# Designing a nanobody against G5P of phage Pf3

The starting design is a nanobody (VHH) modelled against the DNA-binding protein G5P from Pseudomonas phage Pf3. All structures and binding outcomes here are computed, and none rests on an experimental measurement.

Target: MNIQITFTDSVRQGTSAKGNPYTFQEGFLHLEDKPFPLQCQFFVESVIPAGSYQVPYRINVNNGRPELAFDFKAMKRA

Starting nanobody: EVQLVESGGGLVQPGGSLRLSCAASGGISSGDMMGWFRQAPGKEREFVAAIIVVNGLTAYADSVKGRFTISADNSKNTAYLQMNSLKPEDTAVYYCAKEDSSGRIDWGQGTLVTVSS

Modelled complex:
């Protein structure tokens, strides 16, 4: 399953309590039934060049709750 | 309750520029997102640009990125779309839209942009 994500140049980086670096990047999640995209922050391994991508995802269930798991390694420019 | 009125469309040569305006009679609130969409003949309406009013964060369709700039002026209750380096493929009716914090969307009537020699 693929979903369109538009990444921006807005990035927030930091260090976790255990000293591990992390990166959150602002983006927009596009849904087929909504004209406007949803603003989201995405946890990424490295900064993604700003633009629109088709991103593979899976629906996981974690502690009885559905979650989206994005595969940014397999994404393609939209 | 809320009316959006687009203006600034017209006929322009390829490579030219136009600035579209969208006046929001009900005002623009910090919880709003303003957007521009377009529909060419025989095609579905497509997303062009959006701006989150409270923080100014913008999103653009790849086809217009680098050429179009969305902005909002809350003191004038107006959103803008600056269109540069226009191409014949940009020919469409352009619609302004506003999404409030509850997810309600209000649409303008549209303004025609024609890019042709």
């Amino acid at each position: 399953m693929n979903i369109q994500i538009t990444f921006t140049d807005s990035v927030r980086q930091g260090t976790s309590a255990k000293g591990n670096p992390y990166t959150f990047q602002e983006g927009f999640l596009h849904l087929e039934d909504k004209p406007f995209p949803l603003q989201c922050q995405f946890f990424v391994e490295s900064v993604i060049p700003a633009g629109s991508y088709q991103v593979p995802y899976r629906i996981n269930v974690n502690n009885g709750r559905p979650e989206l798991a994005f595969d940014f390694k397999a994404m393609k420019r939209a | 309750e809320v009316q959006l009125v687009e203006s600034g469309g017209g006929l322009v040569q390829p490579g030219g520029s136009l600035r579209l305006s969208c006046a929001a009679s009900g005002g623009i609130s910090s919880g709003d997102m303003m957007g521009w969409f377009r529909q060419a003949p025989g095609k579905e309406r497509e997303f062009v640009a959006a701006i989150i009013v409270v923080n100014g964060l913008t999103a653009y369709a790849d086809s217009v990125k680098g050429r179009f700039t969305i902005s909002a002026d809350n003191s004038k209750n107006t959103a803008y779309l600056q269109m540069n380096s226009l191409k014949p493929e940009d020919t469409a009716v352009y619609y302004c839209a506003k999404e409030d914090s509850s997810g309600r969307i209000d649409w303008g009537q549209g303004t025609l942009v024609t890019v042709s020699s």

Residues are numbered sequentially along each chain, not by an antibody numbering scheme.

The nanobody sits against two neighboring surfaces. One is a target loop containing P35, F36 and P37. Binder M33 (CDR1), A50 (CDR2), A97, E99 and I105 (CDR3) and framework F37 gather around target F36. Binder F37, I105 and W107 touch target P35, while binder F47 lies against target H30 and P37.

The other surface includes the target's strand residues F28 and Q39. Binder I52 and L57 in CDR2 touch both, L57 also reaches target T8, and binder A59 rests on F28. At the edge, framework D62 and K65 hydrogen-bond to the backbone of target S52 and A50, respectively.

Each design is made from, and compared with, the best one so far, called the reference. All changes are in the binder.

## Around the target's F28 and F36

### Design 1: What does M33->F/L57->I do?

Prediction: Binding is much weaker. In the reference, M33 lies against target F36, and L57 covers target T8, F28 and Q39. Phenylalanine replaces a flexible chain with a rigid ring, and isoleucine moves a branch closer to the backbone. Either could disturb the fit, but the model cannot place this design reliably, and the pair does not separate their effects.

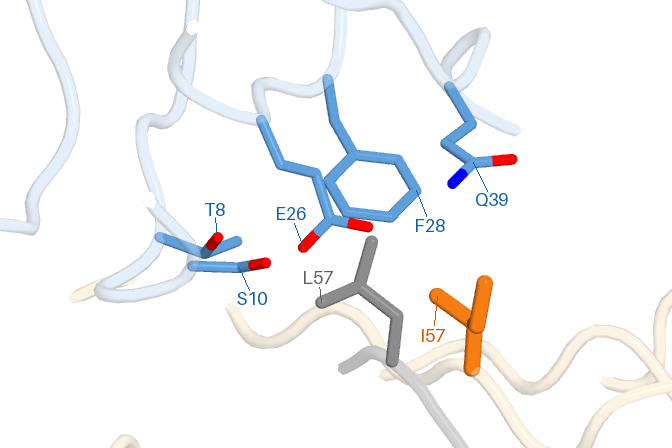
L57->I is shown with target T8, S10, E26, F28 and Q39, with the old side chain gray, the new one orange and the target's residues blue. Only one of the repeated predictions is pictured each time, with dashes for its possible hydrogen bonds; the text follows the consensus of the predictions, so the two can differ.

### Design 2: How does L57->P/I105->L fare?

Prediction: The pair impairs binding. Proline shortens the reach of position 57 toward target T8, F28 and Q39 and constrains the CDR2 backbone. Leucine reshapes the side chain lying on target P35 and F36. Both patches may suffer, though no dependable complex shows how.

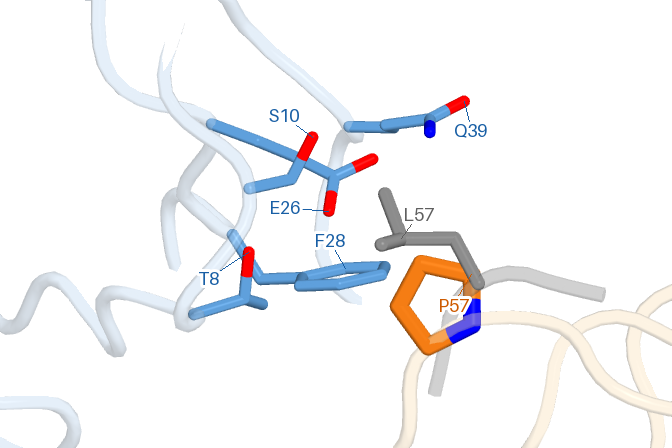
L57->P is shown with target T8, S10, E26, F28 and Q39.

### Design 3: What follows from A97->V/E99->D?

Prediction: This design is expected to be a much weaker binder. Both original CDR3 residues touch target F36. Valine adds bulk beside the ring, while aspartate keeps the negative charge on a shorter chain. Crowding or lost reach could be responsible, but the binding arrangement is too uncertain to tell.

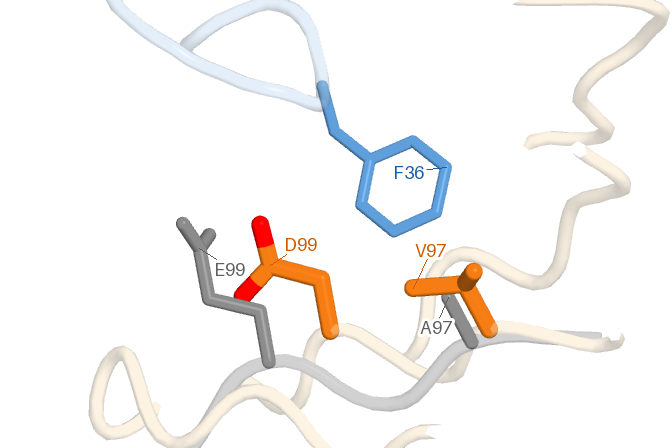
A97->V and E99->D are shown with target F36.

### Design 4: What happens with A59->V?

Prediction: Binding is about the same. Valine keeps alanine's contact with target F28 and extends to target T6. Meanwhile, binder L57 leaves target T8, and binder K65 loses its hydrogen bond to the backbone of target A50. The gain and losses may cancel, and the reference keeps alanine.

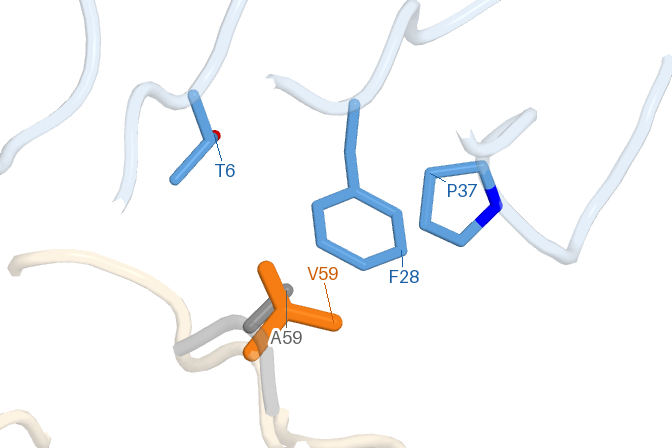
A59->V is shown with target T6, F28 and P37.

### Design 5: What is the effect of E99->V?

Prediction: Binding is much weaker. E99 lies against target F36, and no reliable pose emerges with valine in its place. A nonpolar residue might seem a natural partner for a ring, but glutamate has a nonpolar stem of its own and reaches farther. Since design 3 also shortens this residue, length may matter, although a role in shaping CDR3 is possible too.

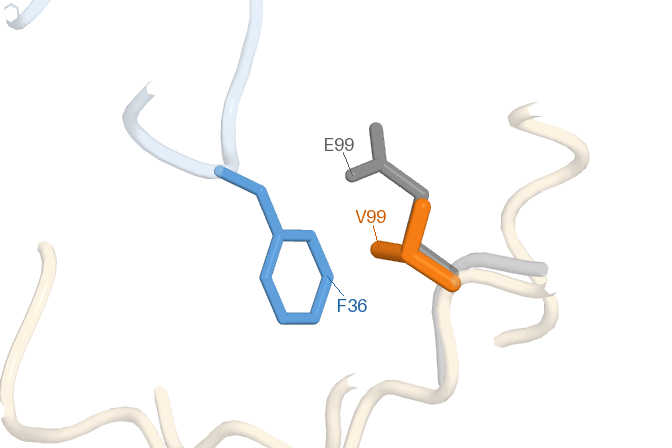
E99->V is shown with target F36, the variant laid onto the earlier design's pose.

### Design 6: How does T58->P/I105->T compare?

Prediction: It is expected to be a weaker binder. T58 only grazes target T8 and F28, so proline there might act mainly through the backbone. Threonine at 105 offers a smaller, more polar surface to target P35 and F36. The model settles on no clear complex, leaving both explanations open.

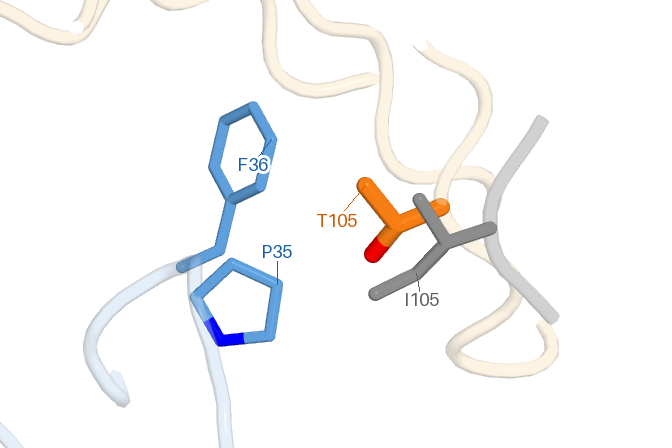
I105->T is shown with target P35 and F36.

## CDR2 and the target's strands

### Design 7: What comes of I52->N/K98->R?

Prediction: Binding is essentially unchanged. Isoleucine's packing against target F28 and Q39 gives way to a hydrogen bond from asparagine to Q39, a natural pairing of two amides. Position 98 still only brushes target F36. Binder M33 gains contact with F28 and binder L57 with target E26, but binder D62 loses its hold on target S52. This looks like an even trade, and neither change is kept.

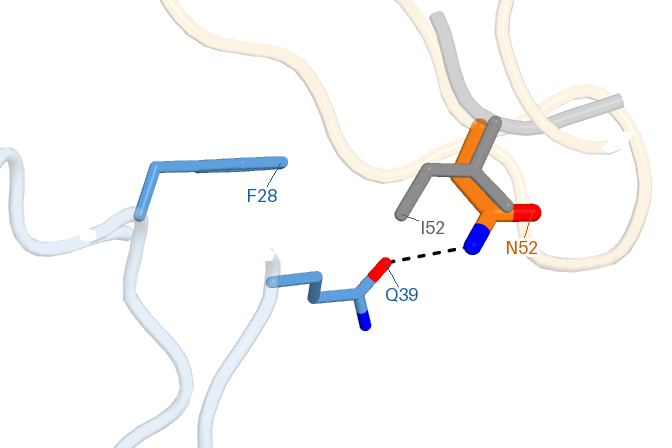
I52->N is shown with target F28 and Q39.

### Design 8: What does A59->G do?

Prediction: The change impairs binding. It removes the methyl group resting on target F28 and makes the backbone more flexible. The resulting pose is uncertain, but since valine is tolerated here, the position plausibly needs at least a small side chain against the ring.

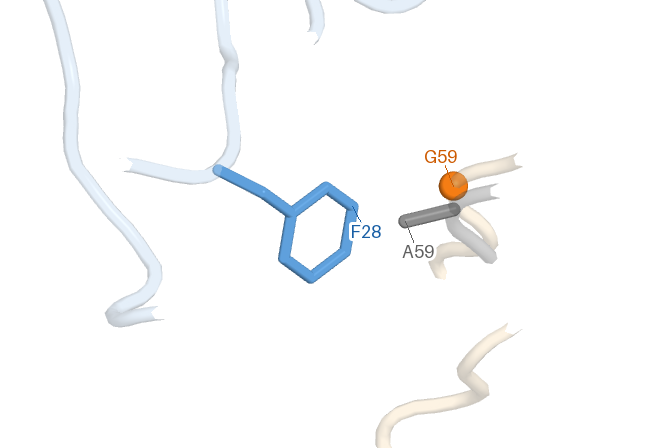
A59->G is shown with target F28.

### Design 9: How does A50->V/I52->N/T58->S fare?

Prediction: Binding is stronger. Where binder A50 touches target F36, valine touches both F28 and F36, linking the two aromatic patches. N52 hydrogen-bonds to target Q39, and S58, like threonine, makes only glancing contact with target T8 and F28. Binder M33 again gains F28, and binder L57 gains target E26.

Design 7 shares N52 and those neighboring contacts without a predicted benefit. That makes V50 an attractive explanation, but no design isolates it. All three changes enter the reference.

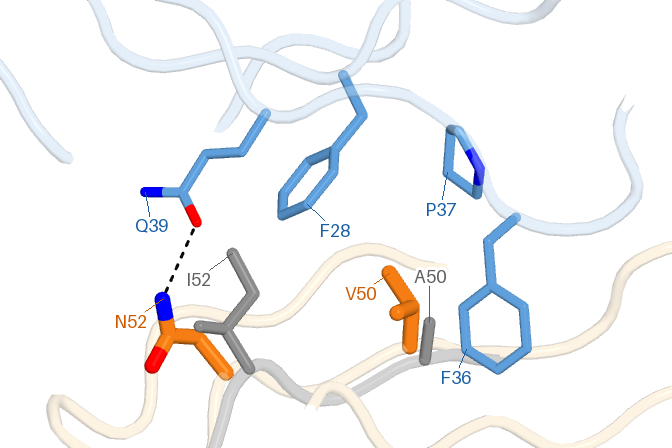
A50->V and I52->N are shown with target F28, F36, P37 and Q39.

### Design 10: What does L57->I do in this reference?

Prediction: It improves binding. Leucine touches target T8, E26, F28 and Q39; isoleucine keeps E26 and F28, gives up T8 and Q39, and picks up S10. The two side chains are the same size, so shape probably accounts for the gain. I57 is carried forward.

The same change appears in design 1. The predicted loss there could come from M33->F or from the different CDR2 surroundings, which shows why a combined result says little about each part.

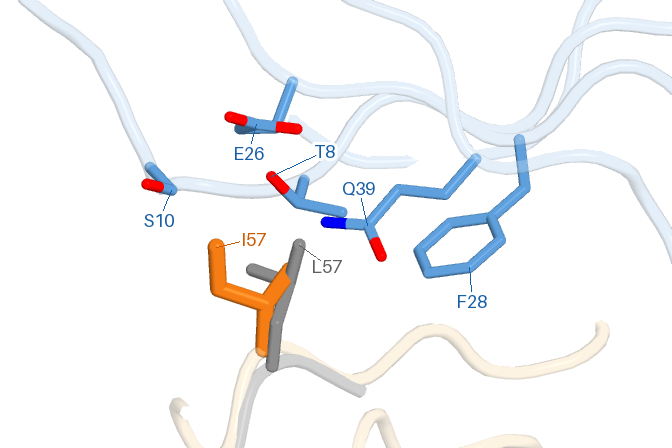
L57->I is shown with target T8, S10, E26, F28 and Q39.

### Design 11: What happens with I57->P?

Prediction: Binding is weaker. Isoleucine's packing against target S10, E26 and F28 dwindles to faint contact with E26 and Q39. Proline's ring folds back onto its own backbone and apparently cannot cover the same surface. The reference keeps I57.

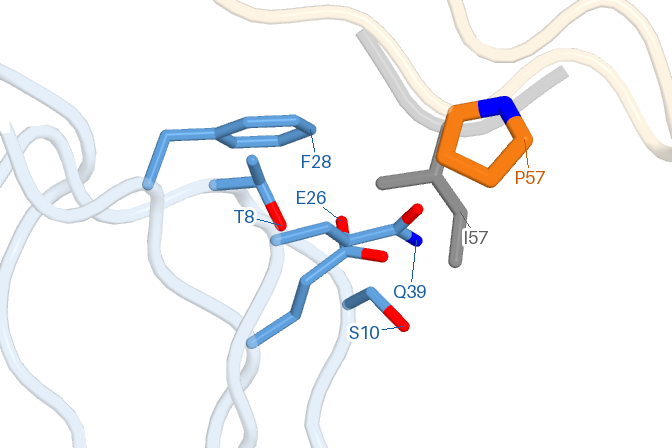
I57->P is shown with target T8, S10, E26, F28 and Q39.

### Design 12: What follows from V54->G/N55->D?

Prediction: This design is expected to be a stronger binder. Position 54 has no consistent target contact before or after. N55 only skims target Q39, whereas D55 hydrogen-bonds to it, a carboxylate being a good acceptor for the glutamine amide. Binder N52 also packs against Q39 now, and binder D62 gains target G51.

Glycine may help the loop turn so that aspartate can reach, but their contributions are not separated. Both changes join the reference.

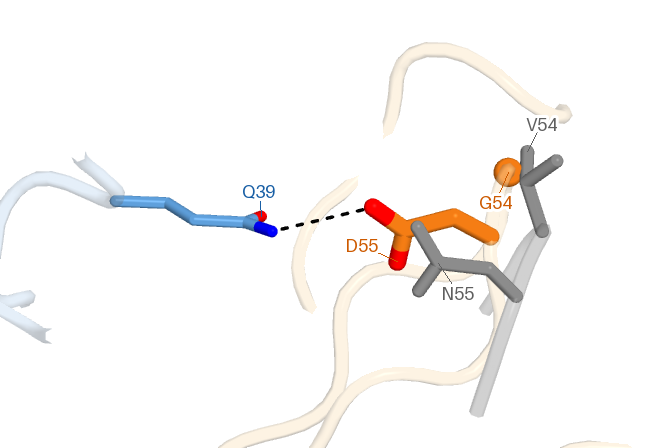
V54->G and N55->D are shown with target Q39.

### Design 13: How does V50->I/S58->L/K98->N compare?

Prediction: Together these changes impair binding. Isoleucine keeps valine's contacts with target F28 and F36 and adds target P37, while binder F47 loses P37. Positions 58 and 98 remain marginal to the interface. The larger residue at 50 may displace a useful neighbor, though the other two changes could also affect the binder's loops. The reference stands.

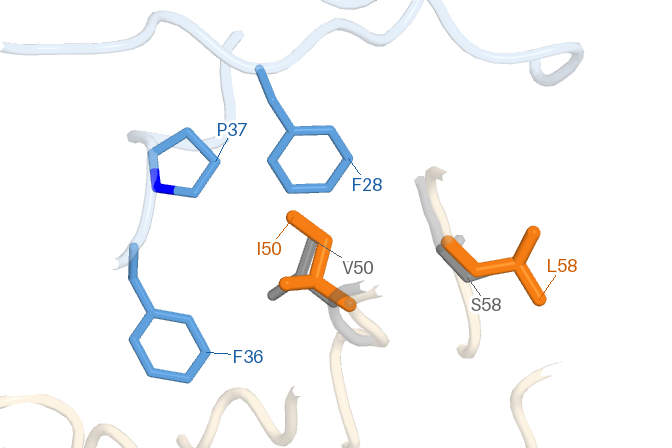
V50->I and S58->L are shown with target F28, F36 and P37.

### Design 14: What is the effect of V50->L/I57->P?

Prediction: Binding is much weaker. The pair replaces the valine bridging target F28 and F36 and the isoleucine on target S10, E26 and F28, and no trustworthy pose remains. Proline alone has a smaller predicted cost in design 11, so leucine may add crowding at 50. The inference is tentative because the reference has changed in between.

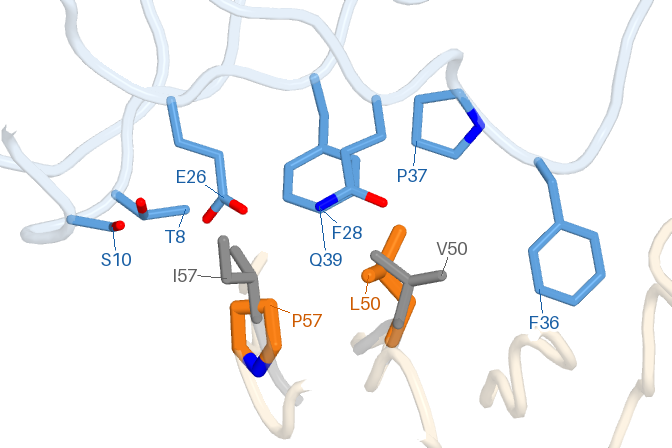
V50->L and I57->P are shown with target T8, S10, E26, F28, F36, P37 and Q39.

## CDR1 and CDR3 beside the target's loop

### Design 15: What does G35->R do?

Prediction: The change greatly impairs binding. Binder G35 makes only slight contact with target F36, yet its neighbors crowd around that ring. A long, charged arginine probably takes up the space the ring needs. The model gives no firm placement to confirm this.

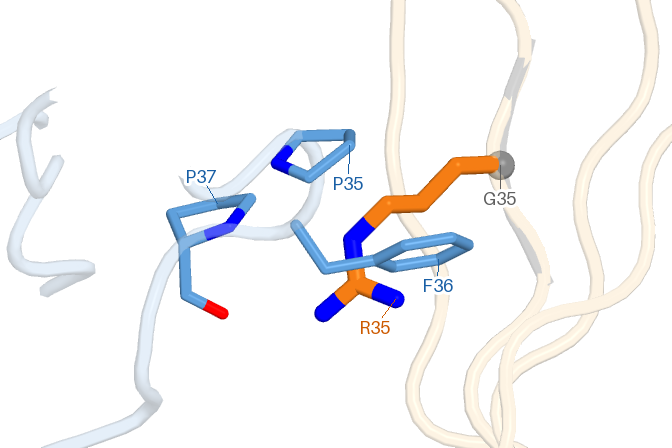
G35->R is shown with target P35, F36 and P37, the variant laid onto the earlier design's pose.

### Design 16: What comes of M34->K/I105->W?

Prediction: It is expected to be a much weaker binder. M34 hardly meets target F36, and this position usually points into a nanobody's core, where a charge is costly. Tryptophan is far bulkier than the isoleucine lying on target P35 and F36. Either could disrupt the interface, and the unresolved pose cannot distinguish them.

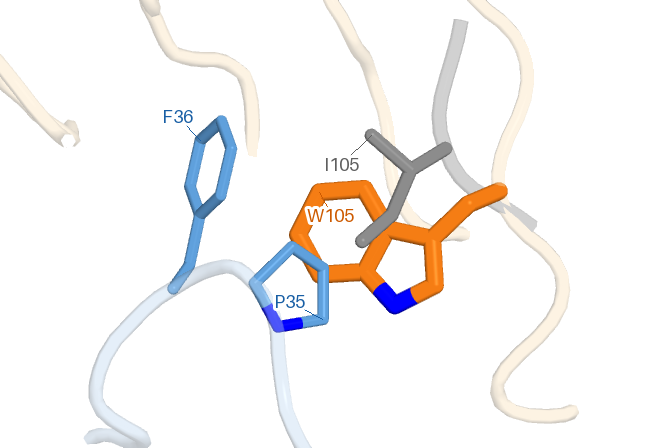
I105->W is shown with target P35 and F36.

## The assembled interface

Design 12 is the best overall, with much stronger predicted binding than the starting nanobody and a confidently modelled interface. It carries A50->V/I52->N/V54->G/N55->D/L57->I/T58->S, all in CDR2.

Final nanobody: EVQLVESGGGLVQPGGSLRLSCAASGGISSGDMMGWFRQAPGKEREFVAVINVGDGISAYADSVKGRFTISADNSKNTAYLQMNSLKPEDTAVYYCAKEDSSGRIDWGQGTLVTVSS

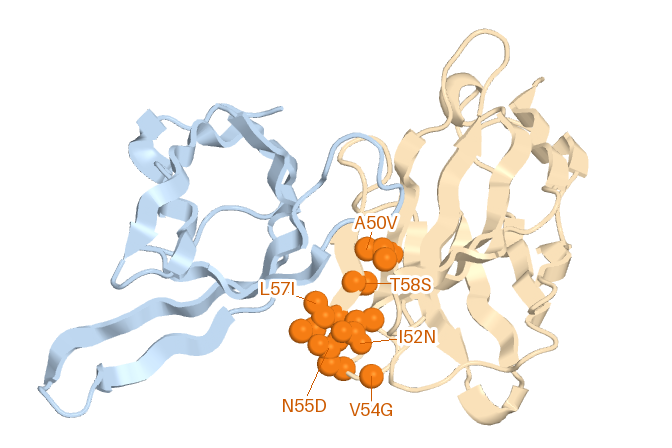
The whole final complex shows the target in pale blue and the binder in pale orange, with side chains that differ from the start as orange spheres.

## What this target wants from a binder

The predictions favor a close, largely nonpolar fit around target F36 and F28. Binder M33 and V50 touch both rings. Binder F37, A97, E99 and I105 complete the surroundings of F36, with W107 and F47 covering the flanking prolines. Near F28, they favor isoleucine at binder 57 and a small side chain at 59, where alanine and valine do about equally well.

Polar partners suit the margins. Binder N52 and D55 hydrogen-bond to target Q39, with G54 between them. In the final model, binder D62 forms a salt bridge with target R77 and binder K65 with target D9, although neither framework position is varied.

The clearest things to avoid, each predicted to weaken binding on its own, are arginine at binder 35, proline at 57, glycine at 59 and valine at 99. Residues larger than valine at 50 and replacements at 33, 34, 97 or 105 also deserve caution, though that evidence comes only from combined changes.